The target was the RNA polymerase alpha subunit C-terminal domain-containing protein of the Sinorhizobium/Ensifer group.

Target sequence: MDTKLADLKLTPWLLDELNQLGYEVVGDMQHLPAEEMLRIPGMGGHCYRKIAKALEREPFPDVKKRVRR

Starting nanobody, numbered sequentially along the chain: EVQLVESGGGVVQPGGSLRLSCAASGSVSGILVMAWYRQAPGKQRELVALINIGGIIRSADSVKGRFTISRVNAKDTVYLQMNSLRPEDTALYYCYMAQFSGDRLEKYWGQGTLVTVSS

Modelled complex:
């Protein structure tokens, strides 16, 4: 939760966008749902997964529509 | 659409105080961040302070201990209390807010309110 967003190797302009929203450490984002995080400009799946891992969160919890077949 | 209305600027002596306010009106759905930026002549616009929906506050090192950002929970209004003002604080102060509108993060700027710190 104290891990700095700057240490996650995010794209520099995504980091700037997150800083402009007031986010500097991973814990600052803990109350954002995945849906809202993915709406942030420049938040792609790769960067999102890095943040979700640092929050100890499943990146895409609703994949059940693929019921294994 | 959202409109930002700033007020509270003016002329003040060094060491004095001013309180800026900025209210959002219109299609407000949930402001993610509220901030004050400033731009002095010949300089780039710079962040002064921000407060976001999670209650996180950030401010520029040059104003720490002197300026305090705050918001009223039931209102889409942000304040900047400016104390111990110095001539170098002279600038046009802009209110900034951002919210999601549909799938987009929309960013709004006020027209600016002038603060002049002069003897």
């Amino acid at each position: 939760m104290d891990t700095k967003l700057a240490d996650l190797k995010l794209t520099p302009w995504l980091l700037d966008e997150l800083n402009q929203l007031g986010y500097e450490v991973v814990g600052d984002m803990q109350h954002l749902p995945a849906e809202e995080m993915l709406r942030i400009p420049g938040m792609g799946g790769h960067c999102y997964r890095k943040i979700a891992k640092a929050l100890e969160r499943e990146p895409f919890p609703d994949v059940k529509k693929r019921v294994r077949r | 659409e959202v409109q930002l209305v700033e007020s509270g600027g003016g002329v003040v002596q060094p060491g004095g105080s001013l309180r800026l306010s900025c209210a959002a009106s219109g299609s407000v759905s949930g402001i993610l961040v509220m901030a004050w930026y400033r731009q002095a002549p010949g300089k780039q616009r710079e962040l002064v302070a921000l407060i976001n929906i999670g209650g996180i506050i950030r401010s520029a090192d040059s104003v720490k201990g002197r300026f305090t950002i705050s918001r009223v929970n039931a209102k889409d209004t942000v304040y900047l209390q400016m104390n111990s003002l110095r001539p170098e604080d002279t600038a046009l102060y802009y209110c900034y807010m951002a919210q999601f509108s549909g799938d987009r993060l929309e960013k709004y700027w006020g027209q600016g309110t002038l603060v002049t710190v002069s003897s």

Every structure and binding outcome here came from a computed prediction, not a measurement.

The first mutant, R58P+L105Y+K107T, was predicted to grip the target far less firmly than the starting design. In the binder's CDR2, R58 had formed salt bridges with target E24 and D28. In CDR3, L105 had rested on target P41, while K107 had paired with target E17 and hydrogen-bonded to Q20. The mutant could not be placed reliably on the target. Removing positive charges that faced acidic residues was a plausible cause, although no single mutation could be blamed.

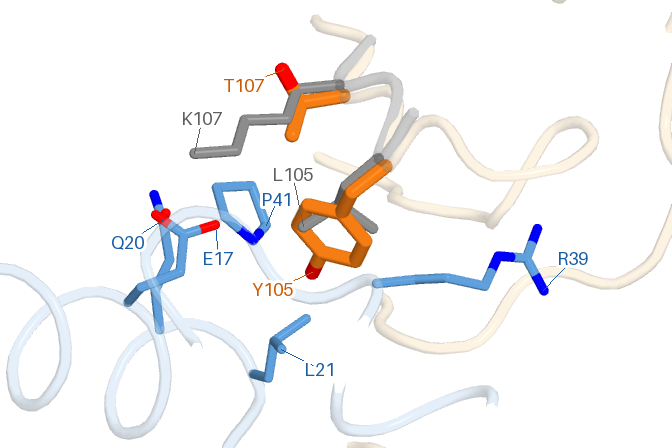
L105Y+K107T laid onto the earlier pose near target E17, Q20 and P41, with old side chains gray, new ones orange and target residues blue. Throughout, dashed lines are the polar contacts of just the one model drawn; a bond that most other predictions lack is treated as absent in the text.

All told, N52D+R58G+L105G was expected to bind far more weakly. Binder N52, in CDR2, had hydrogen-bonded to the backbone of target L21, and aspartate lacks the amide group that lets asparagine donate such a bond. The glycines removed the side chains that had reached target E24, D28 and P41. With no dependable pose, these possible costs could not be separated.

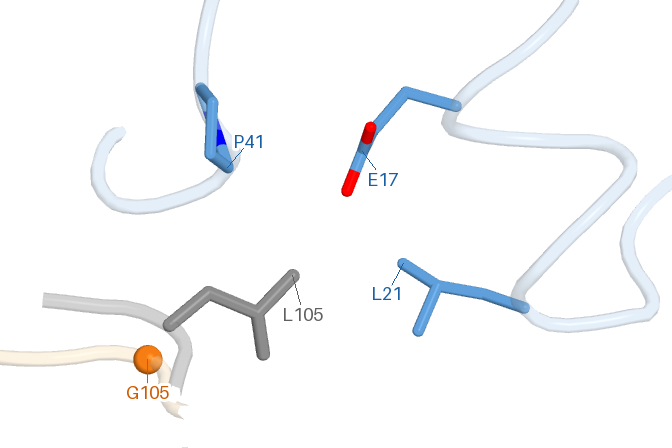
L105G laid onto the earlier pose beside target E17, L21 and P41.

Modelling estimated that F100L, in CDR3, diminished binding. Both phenylalanine and leucine lay against target R39, so the contacts alone did not explain the difference. A flat aromatic ring may have covered the arginine better in this setting.

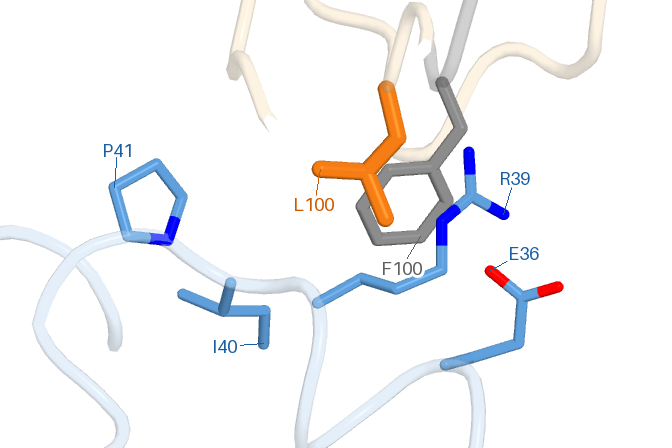
F100L with target E36, R39, I40 and P41.

With I56Y, predicted binding weakened sharply. This CDR2 isoleucine had fitted against target Y23 and D28, whereas the tyrosine mutant had no reliable placement. The site may have suited a compact, branched side chain and lacked room for a long, rigid ring.

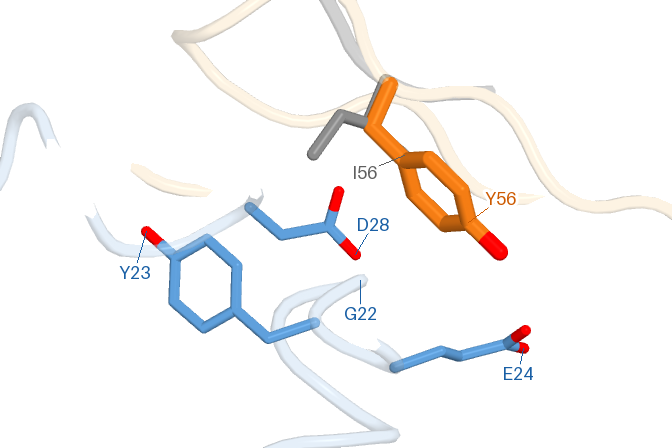
I56Y laid onto the earlier pose near target Y23, E24 and D28.

The computed effect of L105D on binding was unfavorable. Leucine had offered a nonpolar surface to target P41, and no trustworthy pose emerged with aspartate. A short, charged side chain is a poor partner for a proline ring, and this one may also have been repelled by nearby target E17.

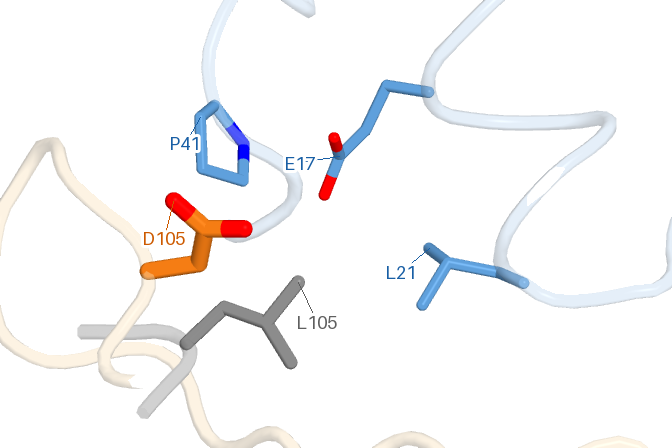
L105D with target E17, L21 and P41.

F100Q yielded a binder predicted to hold the target about as firmly as the starting design did. Glutamine kept the contact with target R39, hydrogen-bonded to its backbone and reached P41. The pose also shifted, bringing binder N52 and G54 to target Y23, and binder I53 to target L32. In exchange, the salt bridges from binder R58 to target E24 and from binder K107 to target E17 disappeared, as did the bond from the binder's G102 backbone to target R39. Gains and losses apparently cancelled, and the mutation was not kept.

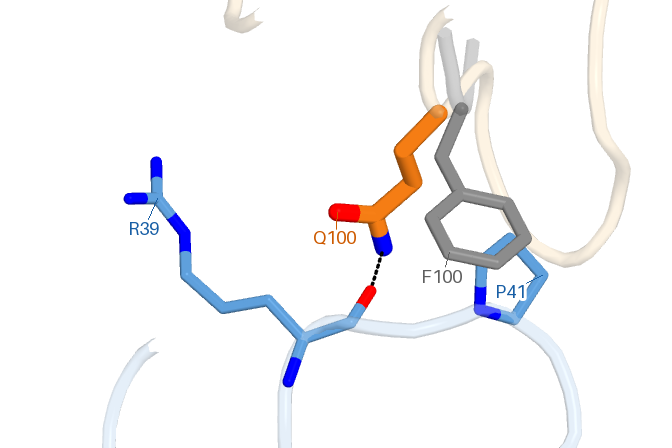
F100Q near target R39 and P41, with the old binder laid onto the new pose.

Overall, the R58V mutant was computed to bind more weakly. Arginine had lain along target E24 and paired with the charges of both E24 and D28, while valine made no lasting contact. This single mutation suggested that the acidic patch called for a long, positive side chain.

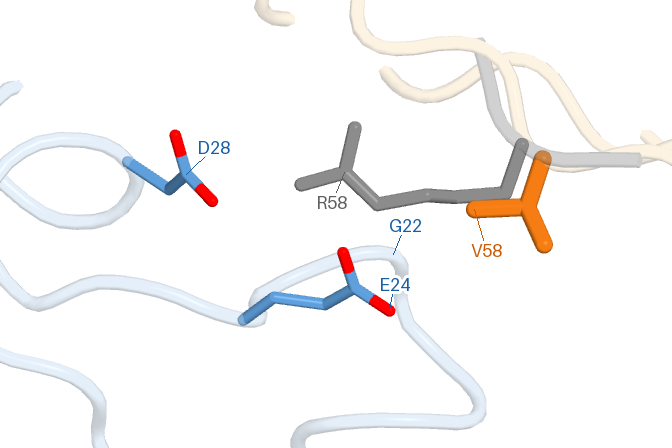
R58V with target G22, E24 and D28.

The calculations indicated that L105Y boosted binding. Tyrosine preserved leucine's contact with target P41 and also reached target E17, packing against it and forming a hydrogen bond. Elsewhere in CDR3, binder Y96 gained a hydrogen bond to target Q20. A ring tipped with a hydroxyl seemed well matched to a site that was partly nonpolar and partly acidic, a benefit that had been hidden in the first mutant. L105Y was carried forward in the best design so far.

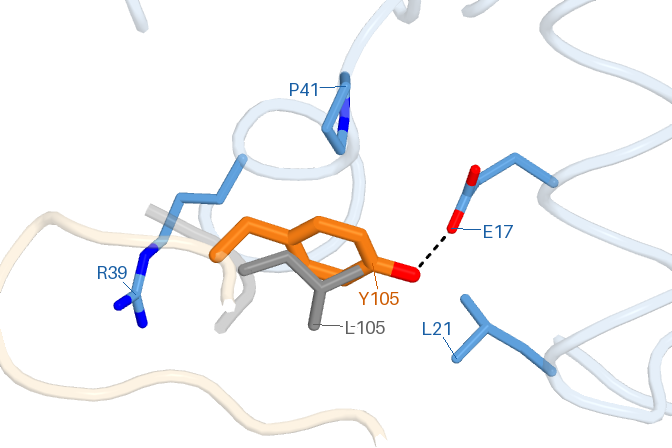
L105Y with target E17, L21, R39 and P41.

With L32W added in the binder's CDR1, modelled binding weakened. Leucine had touched target L21, and tryptophan extended that contact to E36 and I40. However, binder Y105 now leaned on target L21 and lost both its hydrogen bond and its packing with E17. The extra bulk may have disturbed a more valuable interaction than any it supplied.

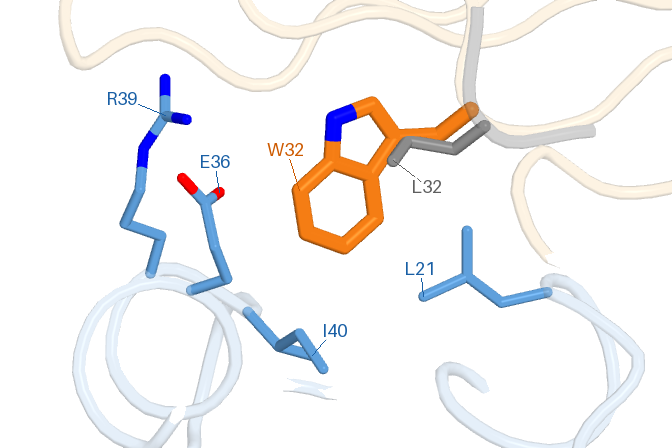
Binder L32W with target L21, E36, R39 and I40.

The predicted effect of R58V+Y96W+Y105Q was strongly unfavorable. Binder R58 had engaged target E24, D28 and the G22 backbone, Y96 had bonded to target Q20, and Y105 had spanned target E17 and P41. No convincing pose was found for the mutant. R58V had already been costly alone, but the shares of the other mutations remained unknown.

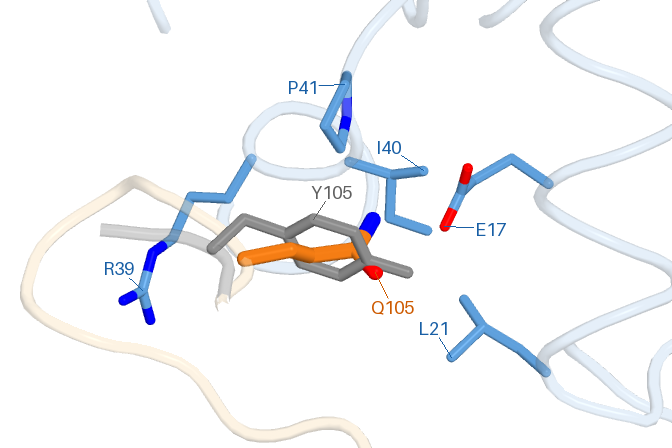
Y105Q laid onto the earlier pose near target E17, L21 and P41.

G30R+F100R+Y105W gave a binder expected to grip less firmly than the best design so far. In CDR1, R30 only grazed target E36. Binder R100 formed a salt bridge with that glutamate but also sat close to the like charge of target R39. Binder W105 covered target L21, R39, I40 and P41 and bonded to the R39 backbone, yet gave up tyrosine's hold on E17. The bond from binder G102 to target R39 was lost too. Either charge repulsion or the missing hydrogen bonds could have outweighed the added packing.

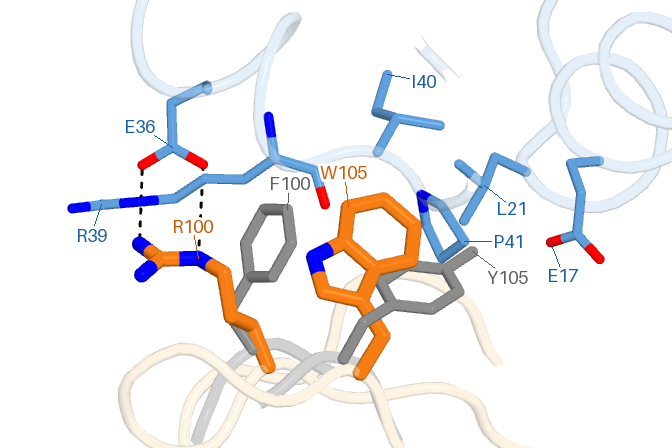
F100R+Y105W with target E17, E36, R39 and P41.

Taken alone, G30R was predicted to make the binder attach more strongly. Glycine had made no steady contact, whereas arginine lay against target E36 and formed a salt bridge with it. Binder F100 also gained contact with that glutamate. In the preceding mutant, R100 may have competed with R30 for the same partner. G30R joined L105Y in the best design so far.

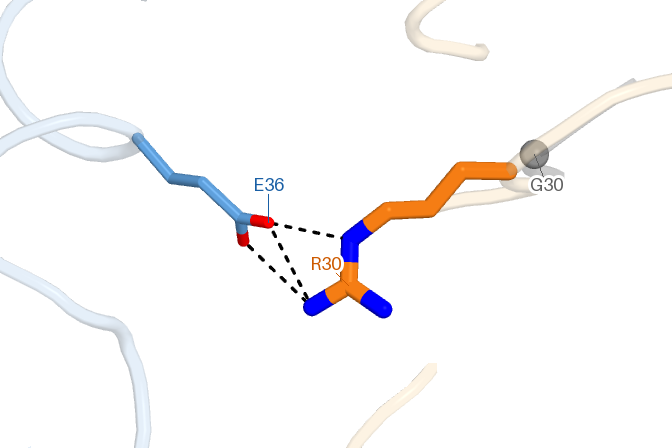
G30R with target E36.

Modelling estimated that I53S left binding essentially unchanged. The CDR2 isoleucine had merely brushed target Y23, and serine made similarly faint contact with target H31. Neither seemed to contribute much here, and the mutation was set aside.

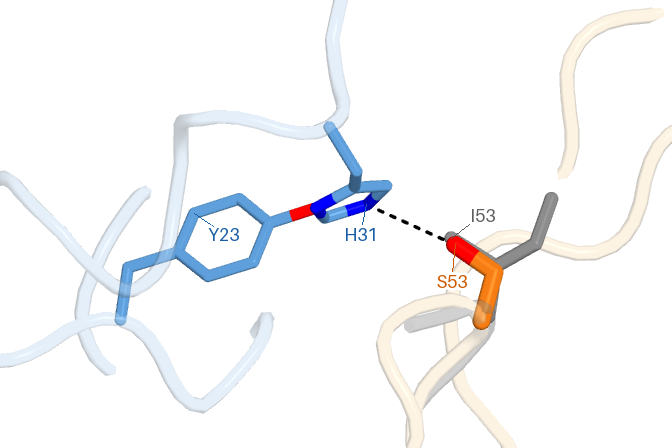
I53S with target Y23 and H31.

With Y96N+A98F+F100L, all in CDR3, predicted binding fell steeply. The short N96 lost tyrosine's hydrogen bond and packing with target Q20. F98 pressed on target L21, which alanine had scarcely reached, and L100 kept contact with target R39 but not E36. Binder Y105 also left target E17 and gained contact with R39 and I40. As with L32W, new bulk near target L21 accompanied the loss of the E17 hydrogen bond, although here the cause was not isolated.

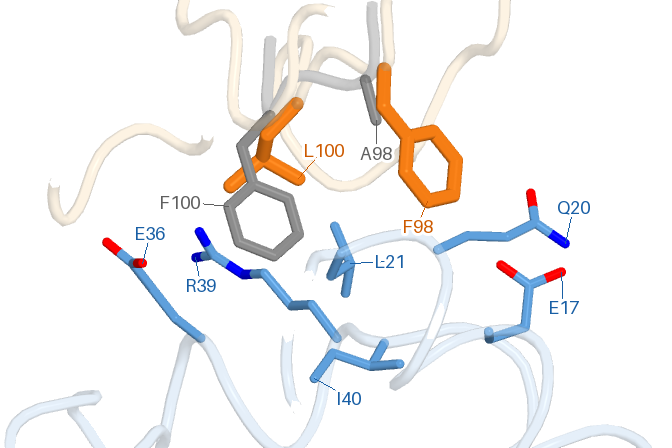
A98F+F100L with target E17, Q20, L21, E36 and R39.

The computed effect of I53S+F100L+D103Q was favorable. This time binder S53 hydrogen-bonded to target H31, as did the backbone of its neighbor G54. L100 retained phenylalanine's contacts with target E36 and R39, and binder Y105 gained packing on target I40. In CDR3, Q103 only skimmed target R39, as aspartate had. I53S alone had been neutral, F100L had been unfavorable in the starting design, and D103Q was never tested alone. The new bonds to H31 were therefore a plausible explanation, but the credit belonged to the combination, which was carried forward whole.

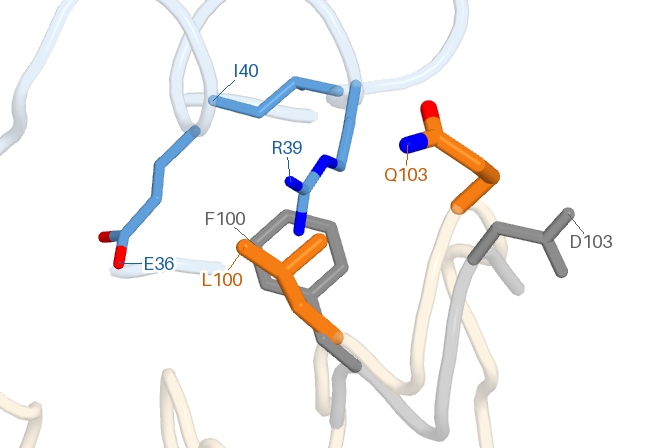
F100L+D103Q with target E36, R39 and I40.

Y105A yielded a binder predicted to grip less firmly than the best design so far. Tyrosine had hydrogen-bonded to target E17 and spread across E17, L21, I40 and P41. Alanine kept only the P41 contact, while its backbone bonded to that of target R39. The new bond apparently could not make up for the ring and its hydroxyl.

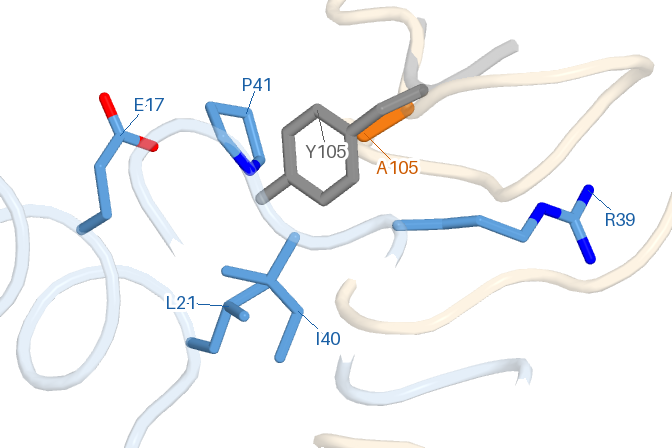
Y105A with target E17, L21, R39, I40 and P41.

The best design overall carried G30R+I53S+F100L+D103Q+L105Y. It had a confidently modelled interface and was predicted to bind far better than the starting nanobody.

Final sequence: EVQLVESGGGVVQPGGSLRLSCAASGSVSRILVMAWYRQAPGKQRELVALINSGGIIRSADSVKGRFTISRVNAKDTVYLQMNSLRPEDTALYYCYMAQLSGQRYEKYWGQGTLVTVSS

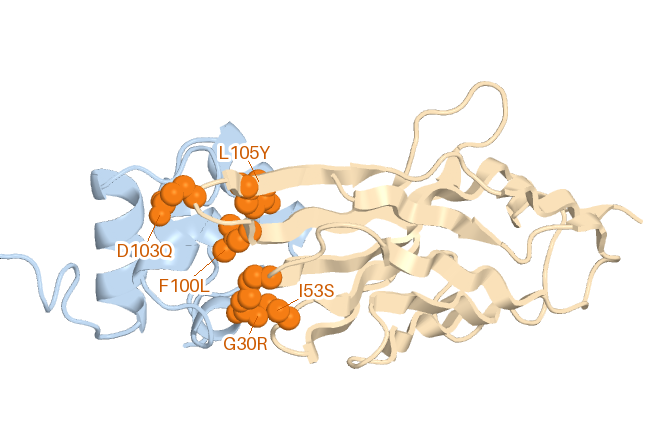
The final complex, with the target pale blue, the binder pale orange and the side chains that differ from the start as orange spheres.

The predictions favored a binder that met the target's acidic residues with long, positive side chains: R58 for target E24 and D28, R30 for target E36 and, on less direct evidence, K107 for target E17. At binder position 105 they favored tyrosine, which combined a hydrogen bond to target E17 with packing on L21, I40 and P41. Around target L21 and G22, the binder retained the modest nonpolar side chains L32, V33 and L50 and the hydrogen-bonding N52, while I56 met target D28 and Y96 met target Q20. An uncharged side chain at binder position 100 lay against target R39, which the G102 backbone also held. Leucine there, and a small polar S53 facing target H31, were favored only in combination with each other and Q103.

The predictions argued against large aromatic rings at binder positions 32 and 56, a small or acidic residue at 105, and the loss of R58. Added packing was not favored in any mutant that also gave up the hydrogen bond from binder position 105 to target E17.